Researcher: The target is a type II toxin-antitoxin system RelE/ParE family toxin from Citromicrobium: MTDLVISEAARADLREIVDYIARDNPERAETFLDELLARITAVAEHPQAYPVRTDWPVPVRAAVHRRYLIVFREQEQRVEIARVLHSARDIPAILRDQ

The starting binder is an antibody Fv: VH: EVQLVESGGGLVQPGGSLRLSCAASGFTFSNYYIHWVRQAPGKGLEWVGWILPGYGFTDYADSVKGRFTISADTSKNTAYLQMNSLRAEDTAVYYCAREADSFDYWGQGTLVTVSS VL: DIQMTQSPSSLSASVGDRVTITCRASQDIGKEVAWYQQKPGKAPKLLIYSASSLQSGVPSRFSGSGSGTDFTLTISSLQPEDFATYYCQQDYDLSLTFGQGTKVEIK

Here is the predicted structure of the unmutated complex.
Amino acid sequence: MTDLVISEAARADLREIVDYIARDNPERAETFLDELLARITAVAEHPQAYPVRTDWPVPVRAAVHRRYLIVFREQEQRVEIARVLHSARDIPAILRDQ
Amino acid sequence: EVQLVESGGGLVQPGGSLRLSCAASGFTFSNYYIHWVRQAPGKGLEWVGWILPGYGFTDYADSVKGRFTISADTSKNTAYLQMNSLRAEDTAVYYCAREADSFDYWGQGTLVTVSS
Amino acid sequence: DIQMTQSPSSLSASVGDRVTITCRASQDIGKEVAWYQQKPGKAPKLLIYSASSLQSGVPSRFSGSGSGTDFTLTISSLQPEDFATYYCQQDYDLSLTFGQGTKVEIK
């Protein structure tokens, strides 16, 4: 079985997204978190379905959900979710500072 | 009572500029994606771009990148579409729409005609 | 961009008919499809989201199905108010795209 790890940075990203939505729509925040977590689970089941991004400064993969990027890496049957970021952010700059 | 009302459409020469407004009410404006969707006369729907007003994030269709800018004023619950370097193919009815799960509320549309 | 191909582009039907409209995505998009109805001079109206979820206030004669690349909107018994143009739309990719539309006309 592939191990799934959600990094501390990715957990903080998820909290920020959920907190933003929940200020005015807590039901949608809950369902959106469920959607993101389901996508993360699907990523961990088939990580090779998401090619390594050659246009980014580090060798990571990404899945898209509703304008968010789930940024992850796969090593030795372990999938680590590195970040969950809105696609409009400067992704290369954020990943460079890790 | 979610409402979206577009305004600012009209006749403009090619190469000209026009700013559309989308006035929103009945929901927390800053938390929802606001989309612009256009429809050329007798044609289908074309997505133009969106804004997430709380963050100020935007994105655009390739056909309008560099010419159109979406902005918002959260104190007025209003999104804007600034259209520059207008072309005849930009002639359309322009709608704004709120995205919840999908585009659940739309304005009535405003017509932009680009003609010499 | 993900292309959404609707068929047919138009159809004629009678009140009471079962109507089926299909939409094909150029890649697997899971269930990230919505369906809209548009009458002349009016804004589109959301019917179905997430491929099969019925929007509040939409009659139960409308249904959606499919996942992956092939999606269907069905009207189980066409009513006079259902003569309109229907659009599918994907929300899977960063660039949103609509199908070209299907016009449903009175026979």

How does it sit?

Modeller: The structures and outcomes here all come from computational predictions of the interface, not from measurement. Numbering is sequential along each chain. Binder residues are marked VH or VL, and the rest belong to the target.

The site centers on the target's loop residues Arg66 and Arg67. VH Glu99 and VL Asp91 form salt bridges with both, and VL Glu32 with Arg66. VH Tyr33, VH Trp50 and VH Phe57 gather around His86, while the first two VH loops reach the helix bearing Tyr20 and Asp24.

Researcher: What happens with VH Asn31Gln, Tyr55Phe, Phe57Leu and Asp101Glu?

Modeller: VH Asn31 rests on Asp24, VH Tyr55 on Tyr20, and VH Phe57 on His86, Ala88 and Arg89. VH Asp101 pairs with Arg28. The calculation disfavors this variant. It has no reliable placement on the target, so contacts cannot say why.

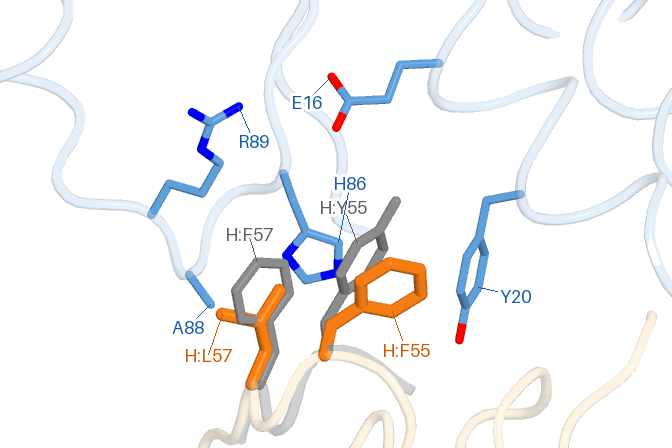
VH Tyr55Phe and Phe57Leu on the earlier pose, with old side chains gray, new ones orange, and target Glu16, Tyr20, His86, Ala88 and Arg89 blue. Only one of the repeated predictions is pictured each time, with dashes for its possible hydrogen bonds; the text follows the consensus of the predictions, so the two can differ.

Researcher: And VH Tyr55Gln alone, replacing the ring against Tyr20?

Modeller: It is predicted to bind far more tightly and becomes the template, the design that further substitutions build on. The glutamine still lies against Tyr20. Elsewhere, VL Tyr92 gains a backbone hydrogen bond with Arg66, and VL Glu32 meets His65. A slimmer, flexible side chain may let the whole Fv settle differently.

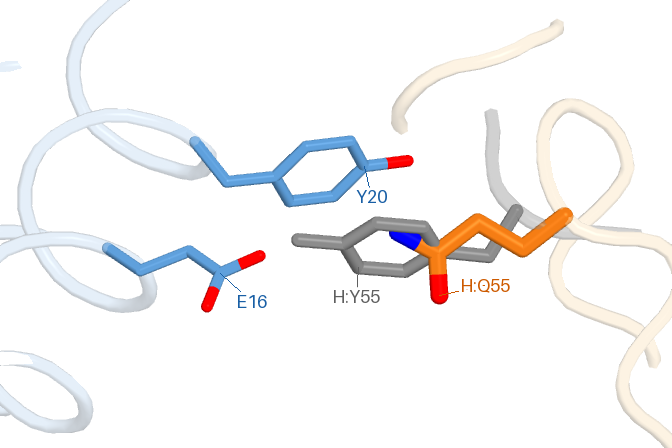
VH Tyr55Gln beside target Glu16 and Tyr20.

Researcher: What about VL Ser50Trp with Leu96Ile?

Modeller: VL Ser50 only grazes Glu35, and VL Leu96 only grazes Arg67. The pair is strongly disfavored. The tryptophan lands on His65, but VL Glu32 loses that contact and VH Asp101 loses a salt bridge to Arg66. The added bulk may displace its neighbors.

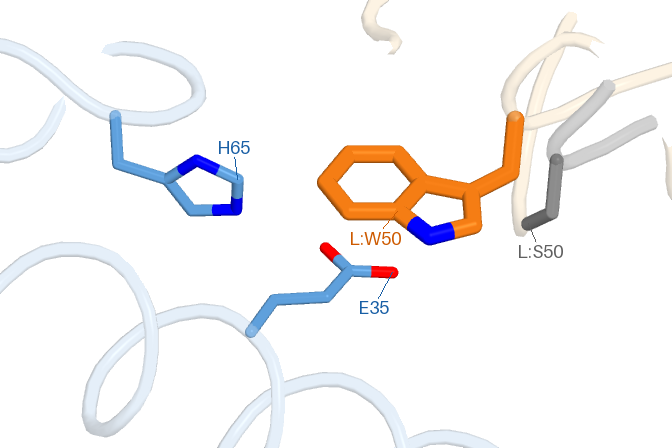
VL Ser50Trp with target Glu35 and His65.

Researcher: How do VH Asn31Leu and Asp101Asn fare with VL Asp93Asn and Leu94Ser?

Modeller: VH Asn31 hydrogen-bonds to Asp24. VH Asp101 pairs with Arg28 and Arg66 but lies near the like-charged Glu35. VL Asp93 skims Val64, and VL Leu94 leans on Val64 and Arg67. The calculation favors this set, and all four enter the template.

VH Leu31 spreads over Tyr20, Arg23 and Asp24, and VH Asn101 still contacts both arginines. VL Asn93 settles on Val64, and VL Ser94 makes a backbone hydrogen bond with Arg66. Broader packing and less repulsion from Glu35 could both help, though no single substitution can take the credit.

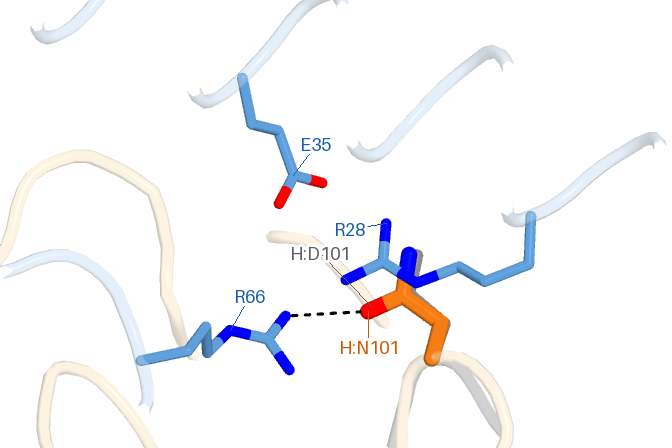
VH Asp101Asn among target Arg28, Glu35 and Arg66.

Researcher: What of VL Asp91Glu and Ser94Asp, where both old residues bond to Arg66?

Modeller: Predicted binding is weaker. VL Glu91 keeps the same contacts, while VL Asp94 touches Arg67 but lacks the backbone bond. Extra negative charge near these arginines apparently is not enough to help.

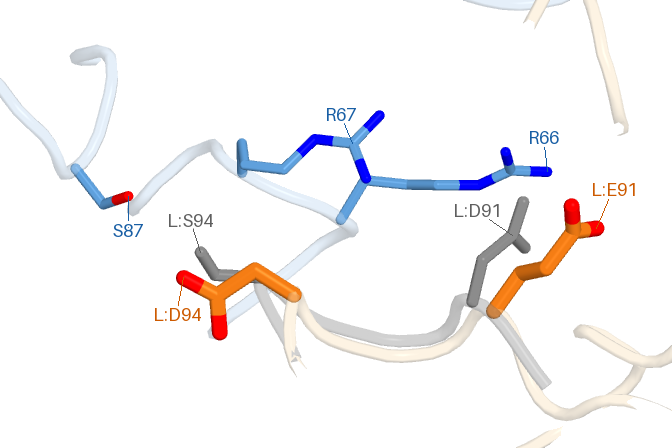
VL Asp91Glu and Ser94Asp with target Arg66, Arg67 and Ser87.

Researcher: And VH Leu31Met, Phe57Leu and Ala100Leu with VL Ser50Val?

Modeller: VH Leu31 covers the Tyr20 helix and VH Phe57 the His86 loop. VH Ala100 hardly reaches Asn25 and Arg28, and VL Ser50 skims Glu35. This variant is predicted to bind much more weakly. VH Leu100 gains packing on Asn25 and Arg28, but VH Met31 lets go of Asp24 and VH Leu57 of Arg89. Those losses may outweigh the gain, since a flat ring generally suits an arginine better than leucine does.

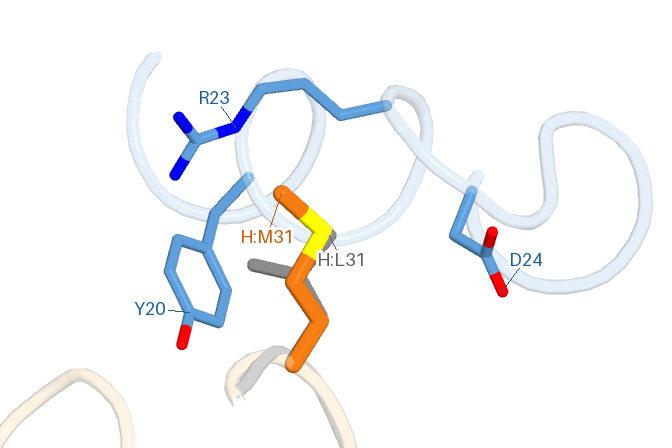
VH Leu31Met against target Tyr20, Arg23 and Asp24.

Researcher: What comes of VH Tyr33Thr and Glu99Leu with VL Asp91Tyr and Asn93Leu?

Modeller: VH Tyr33 contacts Arg67 and His86, VH Glu99 pairs with Arg66 and Arg67, VL Asp91 with Arg66, and VL Asn93 touches Val64. The calculation heavily disfavors the set and finds no dependable pose. Removing two acidic partners of the arginine loop is a plausible cause.

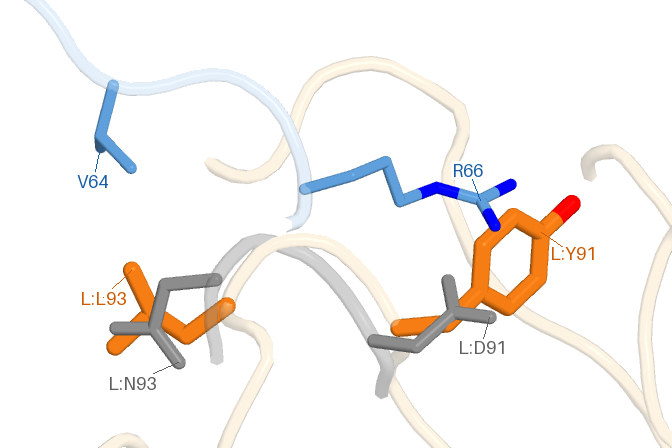
VL Asp91Tyr and Asn93Leu on the earlier pose, with target Val64 and Arg66.

Researcher: How about VH Leu31Asp, Tyr32Trp, Tyr33Arg and Gly54Asn?

Modeller: VH Leu31 and VH Tyr32 both meet Asp24, VH Tyr33 spans Arg67 and His86, and VH Gly54 brushes Tyr20. Predicted binding is about the same, so the template stays. The pose differs, however: VH Asp31 pairs with Arg67, VH Trp32 lies against it, and VH Arg33 meets Arg66. The tie therefore says little about these residues in the original arrangement.

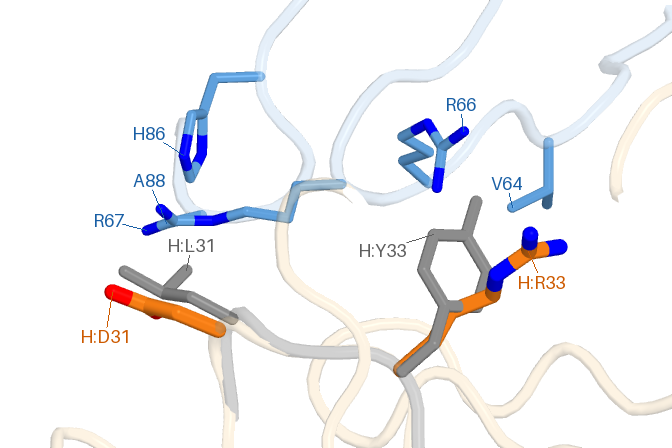
VH Leu31Asp and Tyr33Arg, with the old binder laid onto the new pose, near target Val64, Arg66, Arg67, His86 and Ala88.

Researcher: And VH Glu99Asp with Ser102Phe?

Modeller: VH Glu99 bridges Arg66 and Arg67, and VH Ser102 has no lasting contact. This variant is predicted to bind more tightly and becomes the template. The shorter VH Asp99 pairs only with Arg67, while VH Phe102 lies against Arg66. Aromatic packing may more than repay the lost salt bridge, although the two effects cannot be separated.

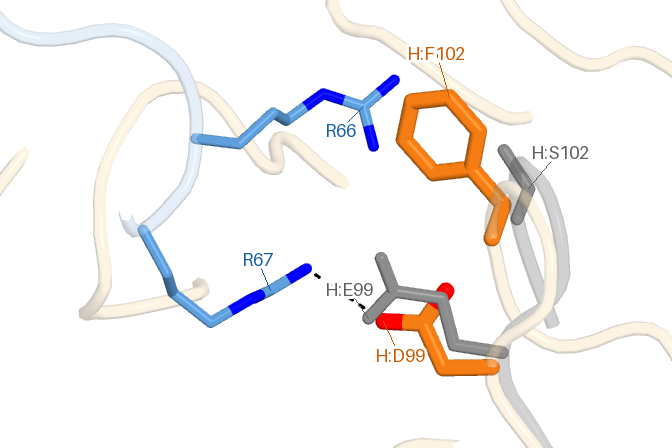
VH Glu99Asp and Ser102Phe with target Arg66 and Arg67.

Researcher: What do VH Ser30Val and VL Ser94Gly do?

Modeller: VH Ser30 bonds to Tyr20 through its backbone, and VL Ser94 now only brushes Arg66, Arg67 and Ser87. The pair is disfavored. VH Val30 keeps its bond and VL Gly94 gains a backbone bond with Arg66, but VL Tyr92 leaves Val64. Glycine may loosen that VL loop.

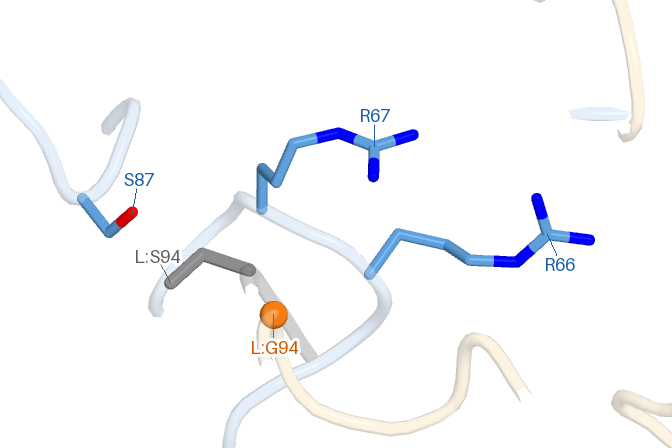
VL Ser94Gly near target Arg66, Arg67 and Ser87.

Researcher: And VH Phe27Val, Leu31Ala and Tyr32Phe with VL Glu32Arg?

Modeller: VH Phe27 grazes Asp24, VH Leu31 covers its helix, and VH Tyr32 hydrogen-bonds to it. VL Glu32 pairs with Arg66. The calculation points to weaker binding. VH Val27 makes no steady contact, VH Ala31 loses Arg23, and VH Phe32 lacks the hydrogen-bonding hydroxyl. VL Arg32 pairs with Glu35 but sits near Arg28 and Arg66, where repulsion may offset that gain.

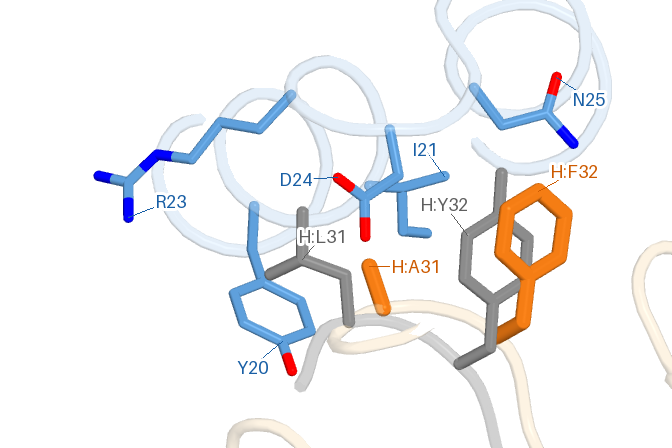
VH Leu31Ala and Tyr32Phe along target Tyr20, Ile21, Arg23, Asp24 and Asn25.

Researcher: What about VH Leu31Trp alone, where leucine covers Tyr20, Arg23 and Asp24?

Modeller: Predicted binding is far weaker. Tryptophan touches the same residues, so the contacts do not explain it. Its large, rigid ring may fit this helix surface poorly.

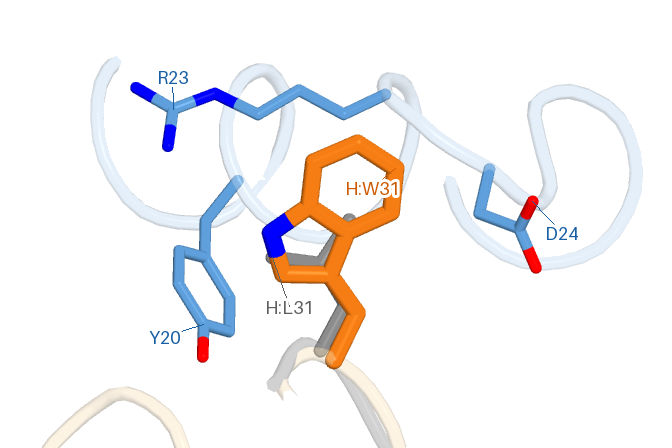
VH Leu31Trp against target Tyr20, Arg23 and Asp24.

Researcher: And VL Ser94Ala, at the serine skimming Arg66, Arg67 and Ser87?

Modeller: The calculation has no real preference, and the template is kept. Alanine just brushes Val64 and Arg66, so the hydroxyl seems dispensable. VL Tyr92 leaves Val64 here too, which suggests that this loss alone does not explain the earlier glycine variant.

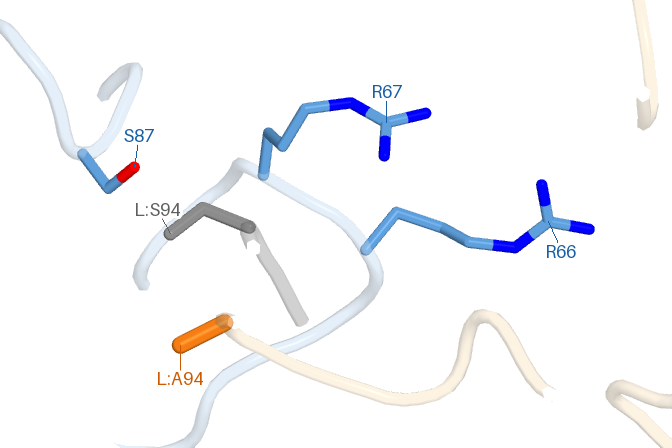
VL Ser94Ala near target Arg66, Arg67 and Ser87.

Researcher: How do VH Leu31Glu and Tyr33Arg fare with VL Asp91Glu and Asn93Asp?

Modeller: VH Leu31 sits on the helix, VH Tyr33 on Arg67 and His86, VL Asp91 on Arg66 and Arg67, and VL Asn93 on Val64. The set is strongly disfavored. In a changed pose, VH Glu31 pairs with Arg67 and VH Arg33 meets Val64 and Arg66. VL Glu91 holds only Arg66, and VL Asp93 loses contact. The new charges probably suit the original arrangement poorly.

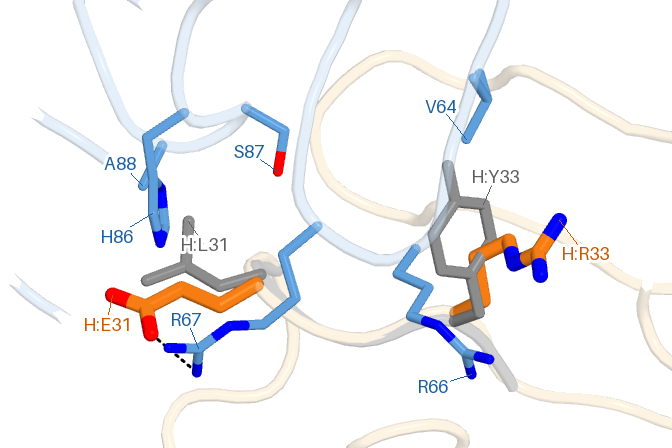
VH Leu31Glu and Tyr33Arg, with the old binder laid onto the new pose, near target Val64, Arg66, Arg67 and His86 to Ala88.

Researcher: What of VH Leu31Phe, Asp99Asn and Phe102Trp with VL Ser94Gly?

Modeller: VH Leu31 lies on the helix, VH Asp99 pairs with Arg67, VH Phe102 rests on Arg66, and VL Ser94 skims both arginines. Much weaker binding is predicted, with no trustworthy pose. Neutralizing the acid and enlarging two packing residues could each contribute.

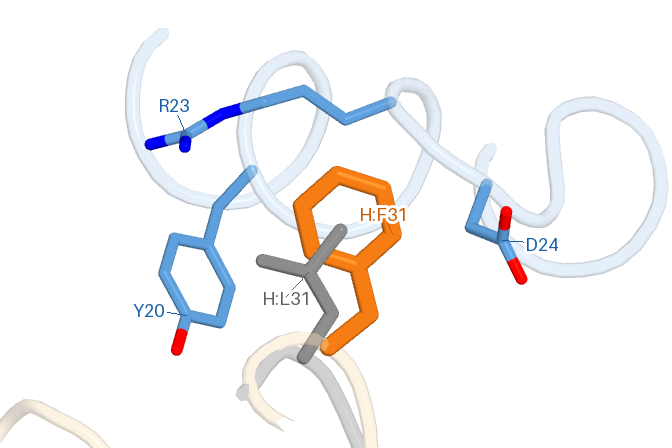
VH Leu31Phe on the earlier pose, with target Tyr20, Arg23 and Asp24.

Researcher: And VH Ser30Gly, Leu31Thr and Phe102Ala with VL Ser50Arg?

Modeller: VH Ser30 and VH Leu31 both contact Tyr20, while VH Phe102 rests on Arg66 and VL Ser50 grazes it. Predicted binding is essentially unchanged, and the template stands. VH Gly30 keeps the backbone bond, and VH Ala102 loses contact. VH Thr31 hydrogen-bonds to Asp24 and VL Arg50 pairs with Glu35, so polar gains may balance lost packing.

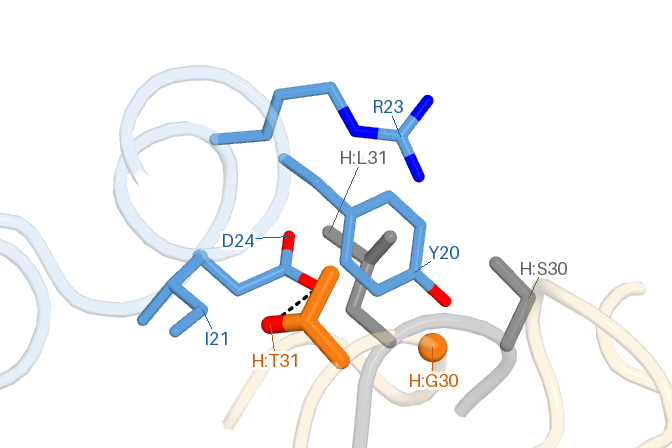
VH Leu31Thr and Ser30Gly beside target Tyr20, Ile21, Arg23 and Asp24.

Researcher: What about VH Leu31Gly and Phe102Gly, at the side chains on the Tyr20 helix and Arg66?

Modeller: The calculation disfavors them. VH Gly31 makes only a backbone bond to Asp24, VH Gly102 has no stable contact, and VH Tyr32 comes off Asp24. Here little seems to compensate for the missing packing.

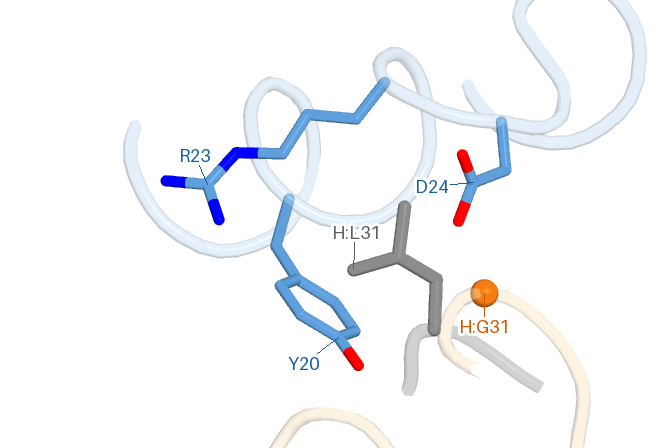
VH Leu31Gly with target Tyr20, Arg23 and Asp24.

Researcher: And VH Gly54Ile, where glycine scarcely reaches Tyr20?

Modeller: It is neither favored nor disfavored, and is not carried forward. Isoleucine brushes Arg23, while VH Ser30, VH Leu31 and VH Gln55 lose their contacts with Tyr20. The contacts leave it unclear why that costs so little.

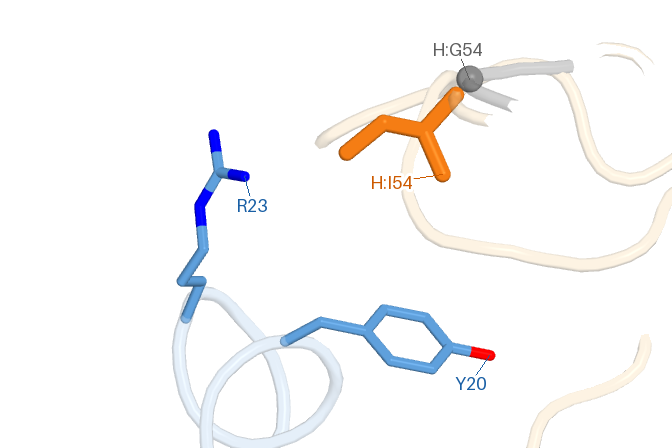
VH Gly54Ile near target Tyr20 and Arg23.

Researcher: Which design comes out best overall?

Modeller: The one carrying VH Asn31Leu, Tyr55Gln, Glu99Asp, Asp101Asn and Ser102Phe with VL Asp93Asn and Leu94Ser. Its interface is confidently modelled, and it is predicted to bind far more tightly than the start: VH: EVQLVESGGGLVQPGGSLRLSCAASGFTFSLYYIHWVRQAPGKGLEWVGWILPGQGFTDYADSVKGRFTISADTSKNTAYLQMNSLRAEDTAVYYCARDANFFDYWGQGTLVTVSS VL: DIQMTQSPSSLSASVGDRVTITCRASQDIGKEVAWYQQKPGKAPKLLIYSASSLQSGVPSRFSGSGSGTDFTLTISSLQPEDFATYYCQQDYNSSLTFGQGTKVEIK

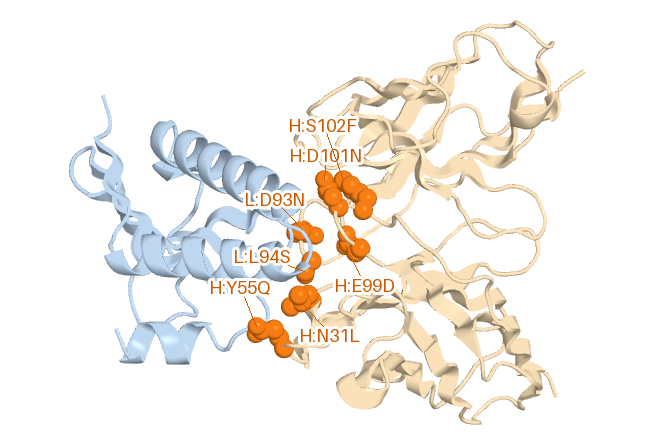
The whole final complex, with the target pale blue, the binder pale orange, and side chains that differ from the start as orange spheres.

Researcher: So what does this target want from a binder?

Modeller: The predictions favor well-placed acids around Arg66 and Arg67, supplied by VH Asp99, VL Asp91 and VL Glu32. Rings accompany them: VH Phe102 on Arg66, VH Tyr33 and VH Trp50 on Arg67 and His86, and VH Phe57 along the His86 loop. Neutral VH Asn101 appears to suit the mixed charges of Arg28, Glu35 and Arg66.

On the Tyr20 helix, they favor glutamine over tyrosine at VH 55 and a medium-sized residue such as leucine at VH 31, with VH Thr28 and VH Tyr32 hydrogen-bonding to Asp24. VL 94 accepts serine or alanine.

They argue against tryptophan at VH 31. Less certainly, because these substitutions come in groups, they also argue against tryptophan at VL 50, leucine at VH 57, removing the central acids, and stripping packing side chains without adding contacts in return.